# Nanobody loop substitutions against a WXG100 family protein

The starting design is a 124-residue nanobody (VHH) with no well-defined position on its target, a WXG100 family type VII secretion target from Bacillota. All structures and binding effects described here are computed, and however plausible, none has been measured.

Target sequence: MAQIQISSEDVMAYSKQVDAYANEIRTVFNEIESRMYYVESIWQSPASKHFMEEFQTLNPAMMSYLDTLARFSTYLHQTANLYQENEQCLMSHE

Starting nanobody: QVQLVESGGGLVQAGGSLRLSCAASRRGFLFDDMAWFRQAPGKEREFVAKIEISRSITTYGDSVKGRFTISRDNAEYLVYLQMDSLKPEDTAVYYCAAGVNYSYDVSEEEYDYWGQGTQVTVSS

The predicted pose of the binder on its target:
């Protein structure tokens, strides 16, 4: 019978790491958007407008990617809570 | 530079409905969650509802639970507040707010972006 050694604290830490990386990705994407917006505001040409429009088509894909990370983080968070509750219940049995 | 603009406020009779909308001034900017707050004259600003955009999780203040619904339209980058069964007590300026960081421990208004507000008046 195989024994898997993973703690509820480890799973919770992974959940928080996924959240932190998602926040960093969002921050970098928003920084890129701001720089693209600035370039478009000073270049003001058909080419710069086209690049900005193309960049904006990435938003739905990025939202979907971040949604996936958020769902995974939520799953880890809930799983860690369930394991912790089960561990406490087993320990509190007389 | 990113601003939120509310719309859809107005005058409505008690028992009626209104839908508020919130749009960002730049469609390419990503927010983590968006919320509605309200402030009646002479009162503190009150949390109404929030939606965690990536998780599609909604949270409501006790005074509006069951009557208000927050939702979003990803294609239009819009967040809505559907307000049903309105009462005179719902009269307030309604503000849209948005944050760019997710935290499980959020218990405060950690919103970096705010709209100018839209007036909702519910007559008896």
């Amino acid at each position: 019978m195989a024994q898997i050694q993973i703690s509820s604290e480890d799973v919770m830490a992974y959940s928080k790491q996924v959240d932190a990386y998602a926040n960093e990705i969002r921050t970098v994407f928003n920084e890129i958007e701001s720089r693209m917006y600035y370039v478009e505001s000073i270049w003001q040409s058909p080419a710069s407008k086209h690049f900005m429009e193309e960049f904006q088509t990435l938003n739905p894909a990025m939202m979907s990617y971040l949604d996936t990370l958020a769902r995974f983080s939520t799953y880890l968070h809930q799983t860690a809570n369930l394991y912790q509750e089960n561990e406490q219940c087993l320990m509190s049995h007389e | 530079q990113v601003q939120l603009v509310e719309s859809g406020g107005g005058l409505v009779q008690a028992g009626g409905s209104l839908r508020l909308s919130c749009a960002a001034s730049r469609r390419g900017f990503l927010f983590d969650d968006m919320a509605w707050f309200r402030q009646a004259p002479g009162k503190e600003r009150e949390f109404v509802a929030k939606i965690e955009i990536s998780r599609s999780i909604t949270t409501y203040g006790d005074s509006v639970k069951g009557r208000f619904t927050i939702s979003r339209d990803n294609a239009e980058y819009l967040v809505y507040l559907q307000m049903d069964s309105l009462k005179p007590e719902d009269t307030a300026v309604y503000y849209c707010a948005a944050g760019v960081n997710y935290s499980y421990d959020v218990s405060e208004e950690e919103y970096d972006y705010w709209g100018q507000g839209t007036q909702v008046t519910v007559s008896s």

Residues are numbered sequentially along each chain, without an antibody numbering scheme. Substitutions are always in the nanobody, and each variant is made from and compared with the parent, the best design up to that point.

## CDR1 and its neighboring loops

The first variant carries Phe29→Leu in CDR1. With the parent's position uncertain, the phenylalanine has no assignable target partner. The variant is a poorer predicted binder and is not kept. It also lacks a reliable pose, so contacts cannot say why the smaller, nonaromatic side chain fares worse.

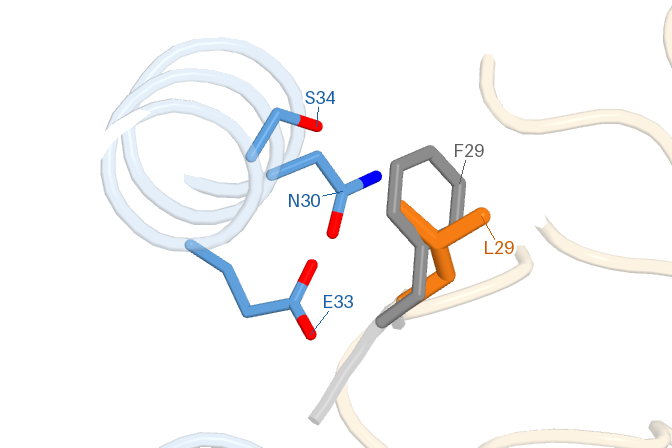
Phe29→Leu is shown with target Asn30, Glu33 and Ser34, with the old side chain gray, the new one orange and target residues blue, as in all close-ups. These views use one predicted model apiece and draw its polar contacts as dashes; some don't hold up in repeat predictions, and the text doesn't count them.

Leu30→Phe in CDR1 is combined with Val100→Lys, Asn101→Trp and Tyr104→Phe in CDR3, all at positions without established contacts. Together they are expected to hurt. The added aromatic bulk and positive charge produce no settled interface, and the effect cannot be divided among the substitutions.

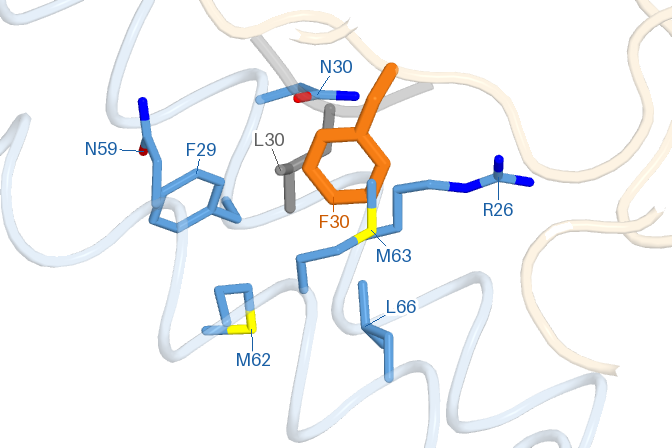
Leu30→Phe is shown with target residues including Phe29, Met62, Met63 and Leu66.

Another combination joins Phe29→Pro and Leu30→Phe in CDR1, Ser54→Gly in CDR2 and Gly99→Arg in CDR3, again with no defined contacts beforehand. This set is predicted to diminish binding, and the placement stays uncertain. Adding proline and exchanging glycines could alter loop shape, although nothing here tests that idea.

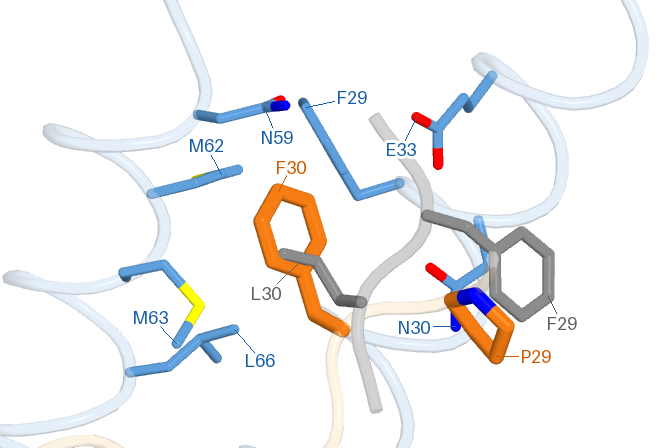
Leu30→Phe and Phe29→Pro are shown with target residues including Asn30, Glu33, Met62 and Leu66.

Leu30→Phe is then made alone, replacing a branched side chain of unknown contacts with a ring. The substitution is computed to be unfavorable. No dependable pose emerges to explain this, but the phenylalanine evidently carries a cost of its own and may have contributed to the two preceding results.

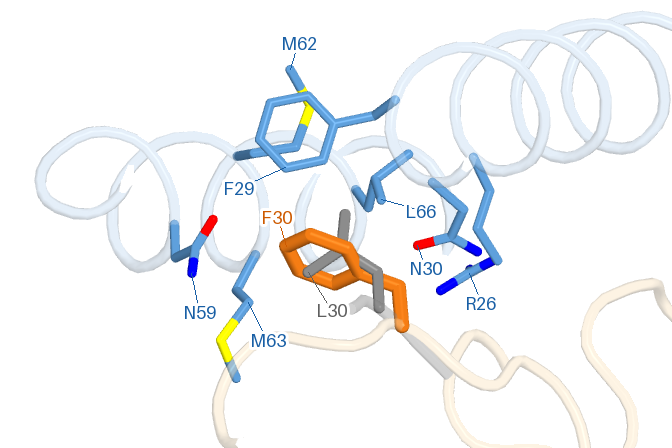
Leu30→Phe is shown with target residues including Arg26, Phe29, Met62 and Leu66.

Arg26→Ser, Arg27→Met and Leu30→Val in CDR1 accompany Ser54→Arg in CDR2. None of the original residues has a known partner. The result is a poorer predicted binder, still without a defined position. CDR1 loses positive charge while CDR2 gains some, but no single cause can be identified.

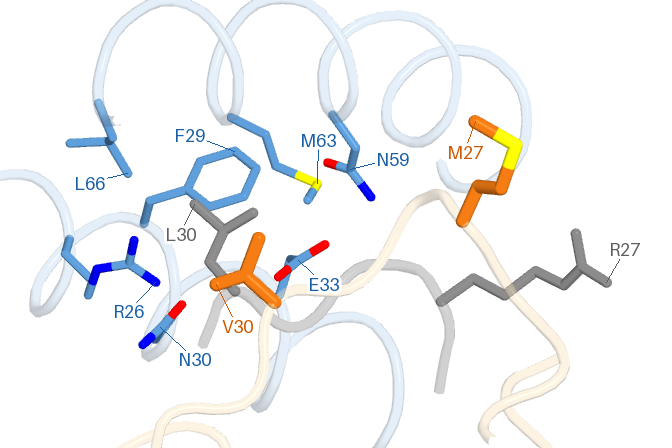
Leu30→Val and Arg27→Met are shown with target residues including Phe29, Glu33, Asn59 and Leu66.

## CDR2 and the CDR1 aromatic residues

Ile53→Ser puts a small polar residue in place of a hydrophobic CDR2 side chain whose contacts are undetermined. Predicted binding is essentially unchanged, and the starting design remains the parent. The serine makes no persistent contact with the target, so its hydroxyl appears to add little.

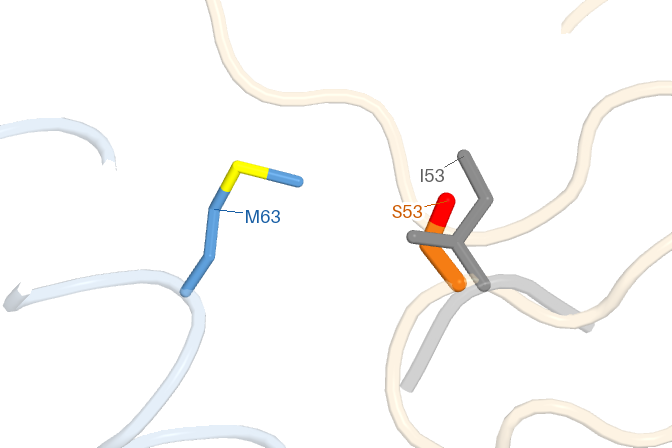
Ile53→Ser is shown with target Met63.

Phe29→Ala removes the ring from a CDR1 residue that has no assigned partner. This is expected to hurt, and the complex remains poorly defined. Since leucine also falls short here, the position may need the size or flat surface of phenylalanine.

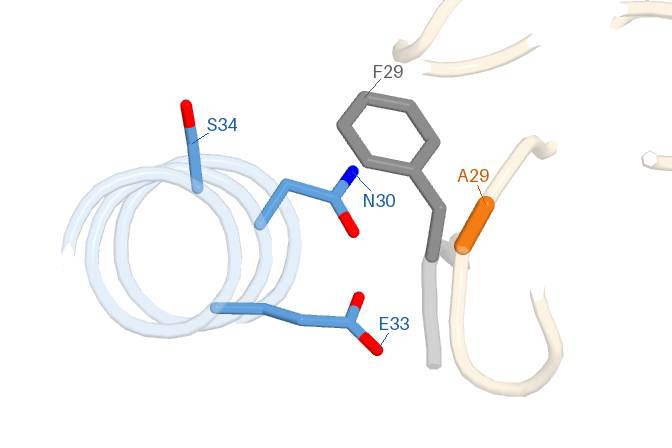
Phe29→Ala is shown with target Asn30, Glu33 and Ser34.

Ser54→Asn exchanges a CDR2 hydroxyl, with no established contacts, for an amide. The substitution is predicted to boost binding greatly, and this variant becomes the parent. The nanobody now has a defined pose on a helical surface, where its Asn54 hydrogen-bonds to target Arg26 and Asp67 and rests against target Leu66. An amide reaches farther than serine's hydroxyl and offers separate donor and acceptor groups. That probably lets it link these oppositely charged residues, which lie far apart in the target sequence.

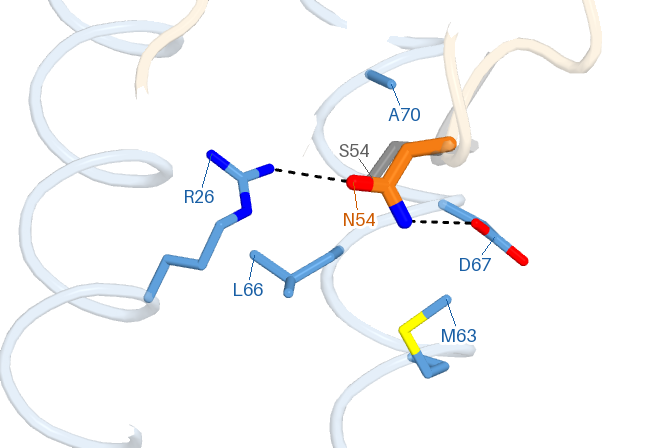
Ser54→Asn is shown with target Arg26, Met63, Leu66, Asp67 and Ala70.

Phe31→Trp enlarges a CDR1 ring that only grazes target Arg26. The variant is a better predicted binder and is carried forward with Asn54. Tryptophan makes similarly marginal contact, so its own interactions do not explain the gain. Elsewhere, nanobody Leu30 gains packing against target Leu66, while framework Tyr77 leaves target Asn59 and the backbone of nanobody Val100 loses its hydrogen bond to target Arg26. The larger ring may act indirectly, adjusting how CDR1 presents Leu30.

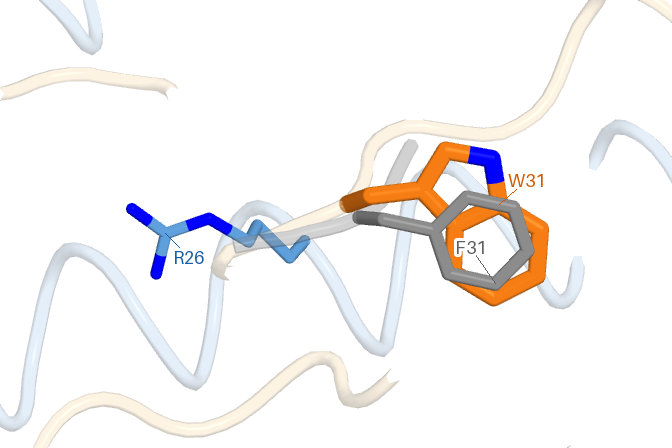
Phe31→Trp is shown with target Arg26.

## The CDR1 and CDR3 contact surfaces

Arg26→Lys keeps the positive charge of a CDR1 residue that forms a salt bridge with target Glu33, hydrogen-bonds to target Ser34 and lies against target Tyr37. The change is computed to be strongly unfavorable. Lysine merely brushes Tyr37, and the pose shifts. Nanobody Gly28 loses its backbone hydrogen bond to target Asn59, and nanobody Phe29 and Leu30 lose packing with target Glu33 and Met62, respectively. New contacts from nanobody Asn54 to target Asp67 and from nanobody Tyr104 to target Ser73 do not compensate. In this parent, arginine's broad guanidinium group seems to hold CDR1 in a way that lysine's amine does not.

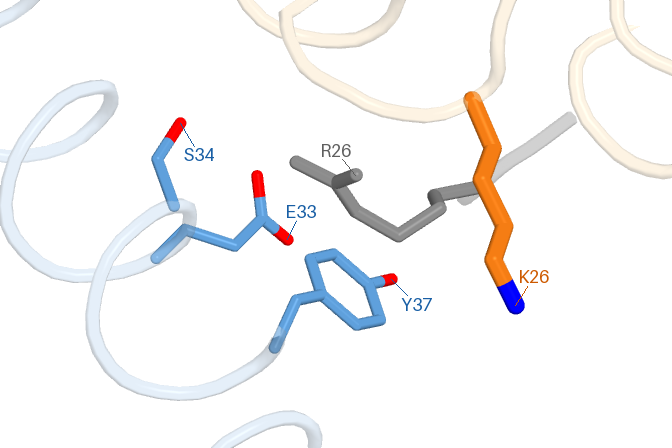
Nanobody Arg26→Lys is shown with target Glu33, Ser34 and Tyr37.

Asp32→Tyr in CDR1 comes with Val100→Asn, Asn101→Val and Tyr104→Arg in CDR3. In the parent, Asp32 and Val100 both lie against target Arg26, the aspartate also forming a salt bridge, while Asn101 meets target Asn23 and Tyr104 meets target His77. The combination is a much poorer predicted binder, with no reliable pose. Several contact sites change chemistry at once, so their separate effects are unknown.

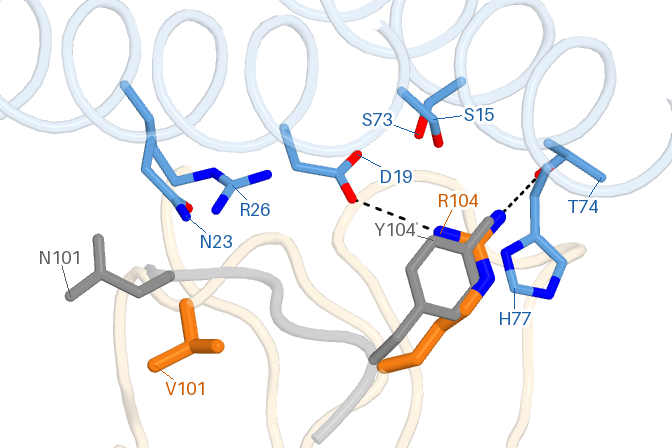
Tyr104→Arg and Asn101→Val are shown with target residues including Asp19, Asn23, Ser73 and His77.

Asp32→Tyr alone replaces the carboxylate that pairs with target Arg26. It is predicted to diminish binding sharply. The tyrosine only skims target Arg26 and Asn30, and the nanobody shifts. Its Trp31 gains packing with target Phe29 and Asn30 and a hydrogen bond to target Glu33, but its Arg26 loses the bonds to target Glu33 and Ser34, and its Gly28 loses that to target Asn59. A bulky neutral ring is probably a poor replacement for a compact charge that positions the loop.

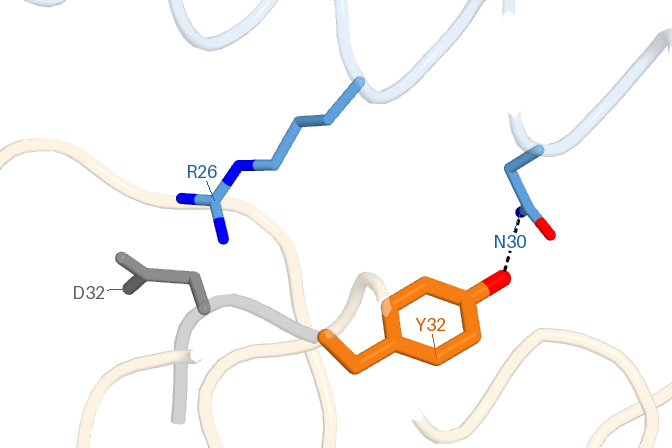
Asp32→Tyr is shown with target Arg26 and Asn30.

Asp33→Ala removes the adjacent CDR1 carboxylate, which has no lasting contact with the target. The substitution is expected to hurt considerably, and the pose becomes uncertain. Direct contacts offer no explanation, though an effect on loop conformation or overall charge in this parent is possible.

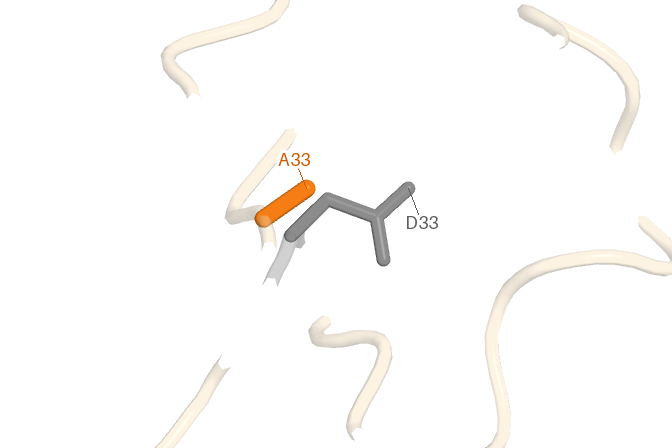
Asp33→Ala is shown, with no target residue close enough to be drawn.

Tyr104→Asn shortens the CDR3 side chain that rests on target His77. Binding is predicted to diminish substantially, and the variant cannot be placed with confidence. Asparagine can still form hydrogen bonds, but probably lacks the reach and aromatic surface needed to meet the histidine ring.

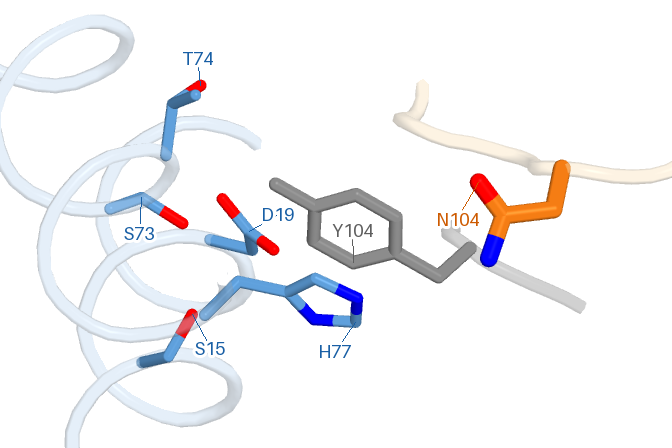
Tyr104→Asn is shown, laid onto the parent's pose, with target residues including Ser73, Thr74 and His77.

Gly28→Ser and Asp32→Tyr in CDR1 are joined by Val100→Asn and Tyr102→Phe in CDR3. The parent's Gly28 backbone hydrogen-bonds to target Asn59, and Asp32 and Val100 engage target Arg26. Tyr102 lies against target Asp19, with a backbone hydrogen bond to target Asn23. This set is computed to be highly unfavorable and yields no settled pose. Asp32→Tyr, costly by itself, could account for that, leaving the other substitutions unresolved.

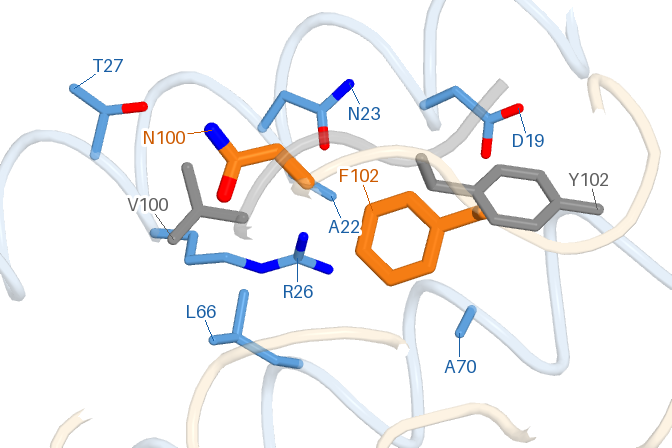
Tyr102→Phe and Val100→Asn are shown with target residues including Asp19, Asn23 and Arg26.

## Contacts across the three loops

Arg26→Lys and Asp33→Ala in CDR1 are combined with Ser56→Lys in CDR2 and Asn101→Arg in CDR3. The parent's Arg26 engages target Glu33, Ser34 and Tyr37, its Asn101 touches target Asn23, and its Asp33 and Ser56 have no steady partners. The combination is predicted to boost binding and becomes the parent, with all four substitutions added to Asn54 and Trp31.

Nanobody Lys56 forms a new salt bridge with target Asp67, Arg101 stays against target Asn23, and Ala33 remains out of contact. Lys26 keeps only the packing on target Tyr37, which also gains a hydrogen bond from the nanobody's Arg27 backbone and packing from its Phe29. These additions may offset the lost bonds to target Glu33 and Ser34, but no one substitution can be credited. Arg26→Lys and Asp33→Ala are each strongly unfavorable alone in the predictions, so their effects depend on the surrounding sequence.

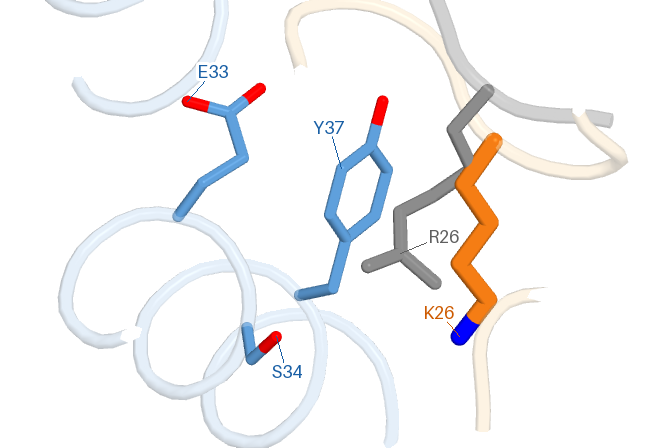
Nanobody Arg26→Lys is shown with target Glu33, Ser34 and Tyr37.

Leu30→Phe, Asp32→Glu, Asn54→Ser and Arg101→Tyr span all three loops. The parent's Leu30 nestles among target Arg26, Phe29, Met62 and Leu66, with its backbone bonded to target Asn30. Asp32 pairs with target Arg26, Asn54 links target Arg26 and Asp67, and Arg101 touches target Asn23. The variant is a far poorer predicted binder and loses the defined pose. Reversing the Asn54 substitution and crowding the Leu30 site are both plausible causes given the earlier single substitutions, although neither is isolated here.

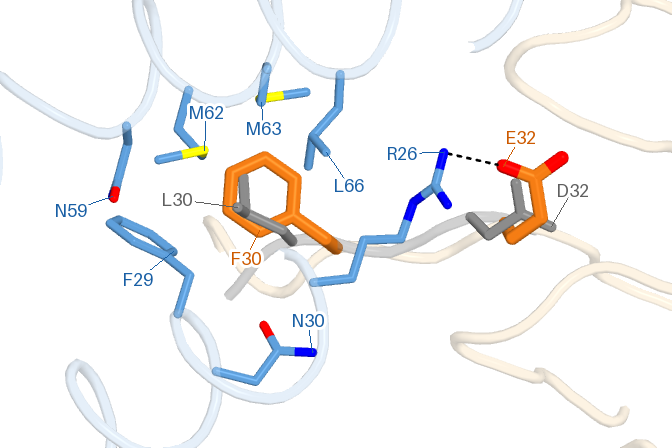
Leu30→Phe and Asp32→Glu are shown with target residues including Arg26, Phe29, Met62 and Leu66.

Phe29→Pro, Asp32→Glu, Asn54→Ala and Tyr104→Ser are made together. The parent's Phe29 spreads across target Asn30, Glu33, Ser34 and Tyr37. Asp32 and Asn54 both bond to target Arg26, Asn54 also reaches target Asp67, and Tyr104 packs against and hydrogen-bonds to target His77. The set is expected to hurt greatly, and no dependable pose remains. Losing both aromatic rings and the bridging amide is a likely reason, so the result says little about whether glutamate alone could replace Asp32.

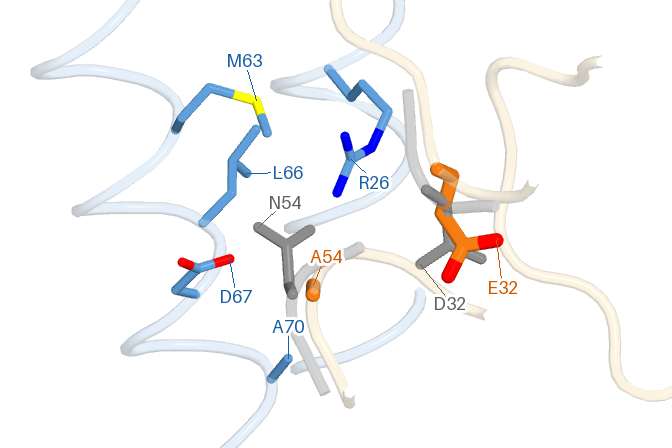
Asn54→Ala and Asp32→Glu are shown with target residues including Arg26, Leu66 and Asp67.

## The whole interface

The best design overall carries Arg26→Lys, Phe31→Trp, Asp33→Ala, Ser54→Asn, Ser56→Lys and Asn101→Arg. It is a far better predicted binder than the starting design, with a confidently modelled interface on the target's helices.

Final nanobody: QVQLVESGGGLVQAGGSLRLSCAASKRGFLWDAMAWFRQAPGKEREFVAKIEINRKITTYGDSVKGRFTISRDNAEYLVYLQMDSLKPEDTAVYYCAAGVRYSYDVSEEEYDYWGQGTQVTVSS

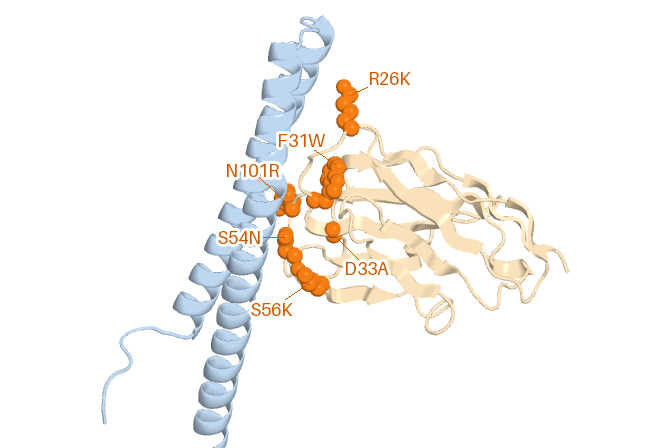
The whole final complex is shown with the target pale blue, the nanobody pale orange and side chains that differ from the start as orange spheres.

The predictions favor a binder that surrounds target Arg26 with complementary groups. Nanobody Asp32 supplies a compact negative charge, Val100 supplies packing and a backbone hydrogen bond, and Asn54, the best-supported substitution, supplies an amide that also reaches target Asp67. Positive side chains in CDR2 suit the nearby acids, with Lys56 pairing with target Asp67 and Arg55 with target Asp19, although neither is tested alone.

Hydrophobic contacts are favored alongside this polar network. Nanobody Leu30 fits the patch formed by target Phe29, Met62 and Leu66, and Ile53 rests on target Met63. Aromatic side chains are preferred at nanobody position 29, toward target Tyr37, and at 104, against target His77. Tryptophan is preferred to phenylalanine at 31 despite little direct contact. Backbone hydrogen bonds from nanobody Arg27, Gly28, Leu30 and Tyr102 suggest that loop shape should also be preserved.

The predictions argue against smaller side chains at nanobody positions 29 and 104, phenylalanine at 30, tyrosine at 32 and loss of the amide at 54. They support Lys26 and Ala33 only in the combination that includes Lys56 and Arg101, so neither should be transferred to another design on its own.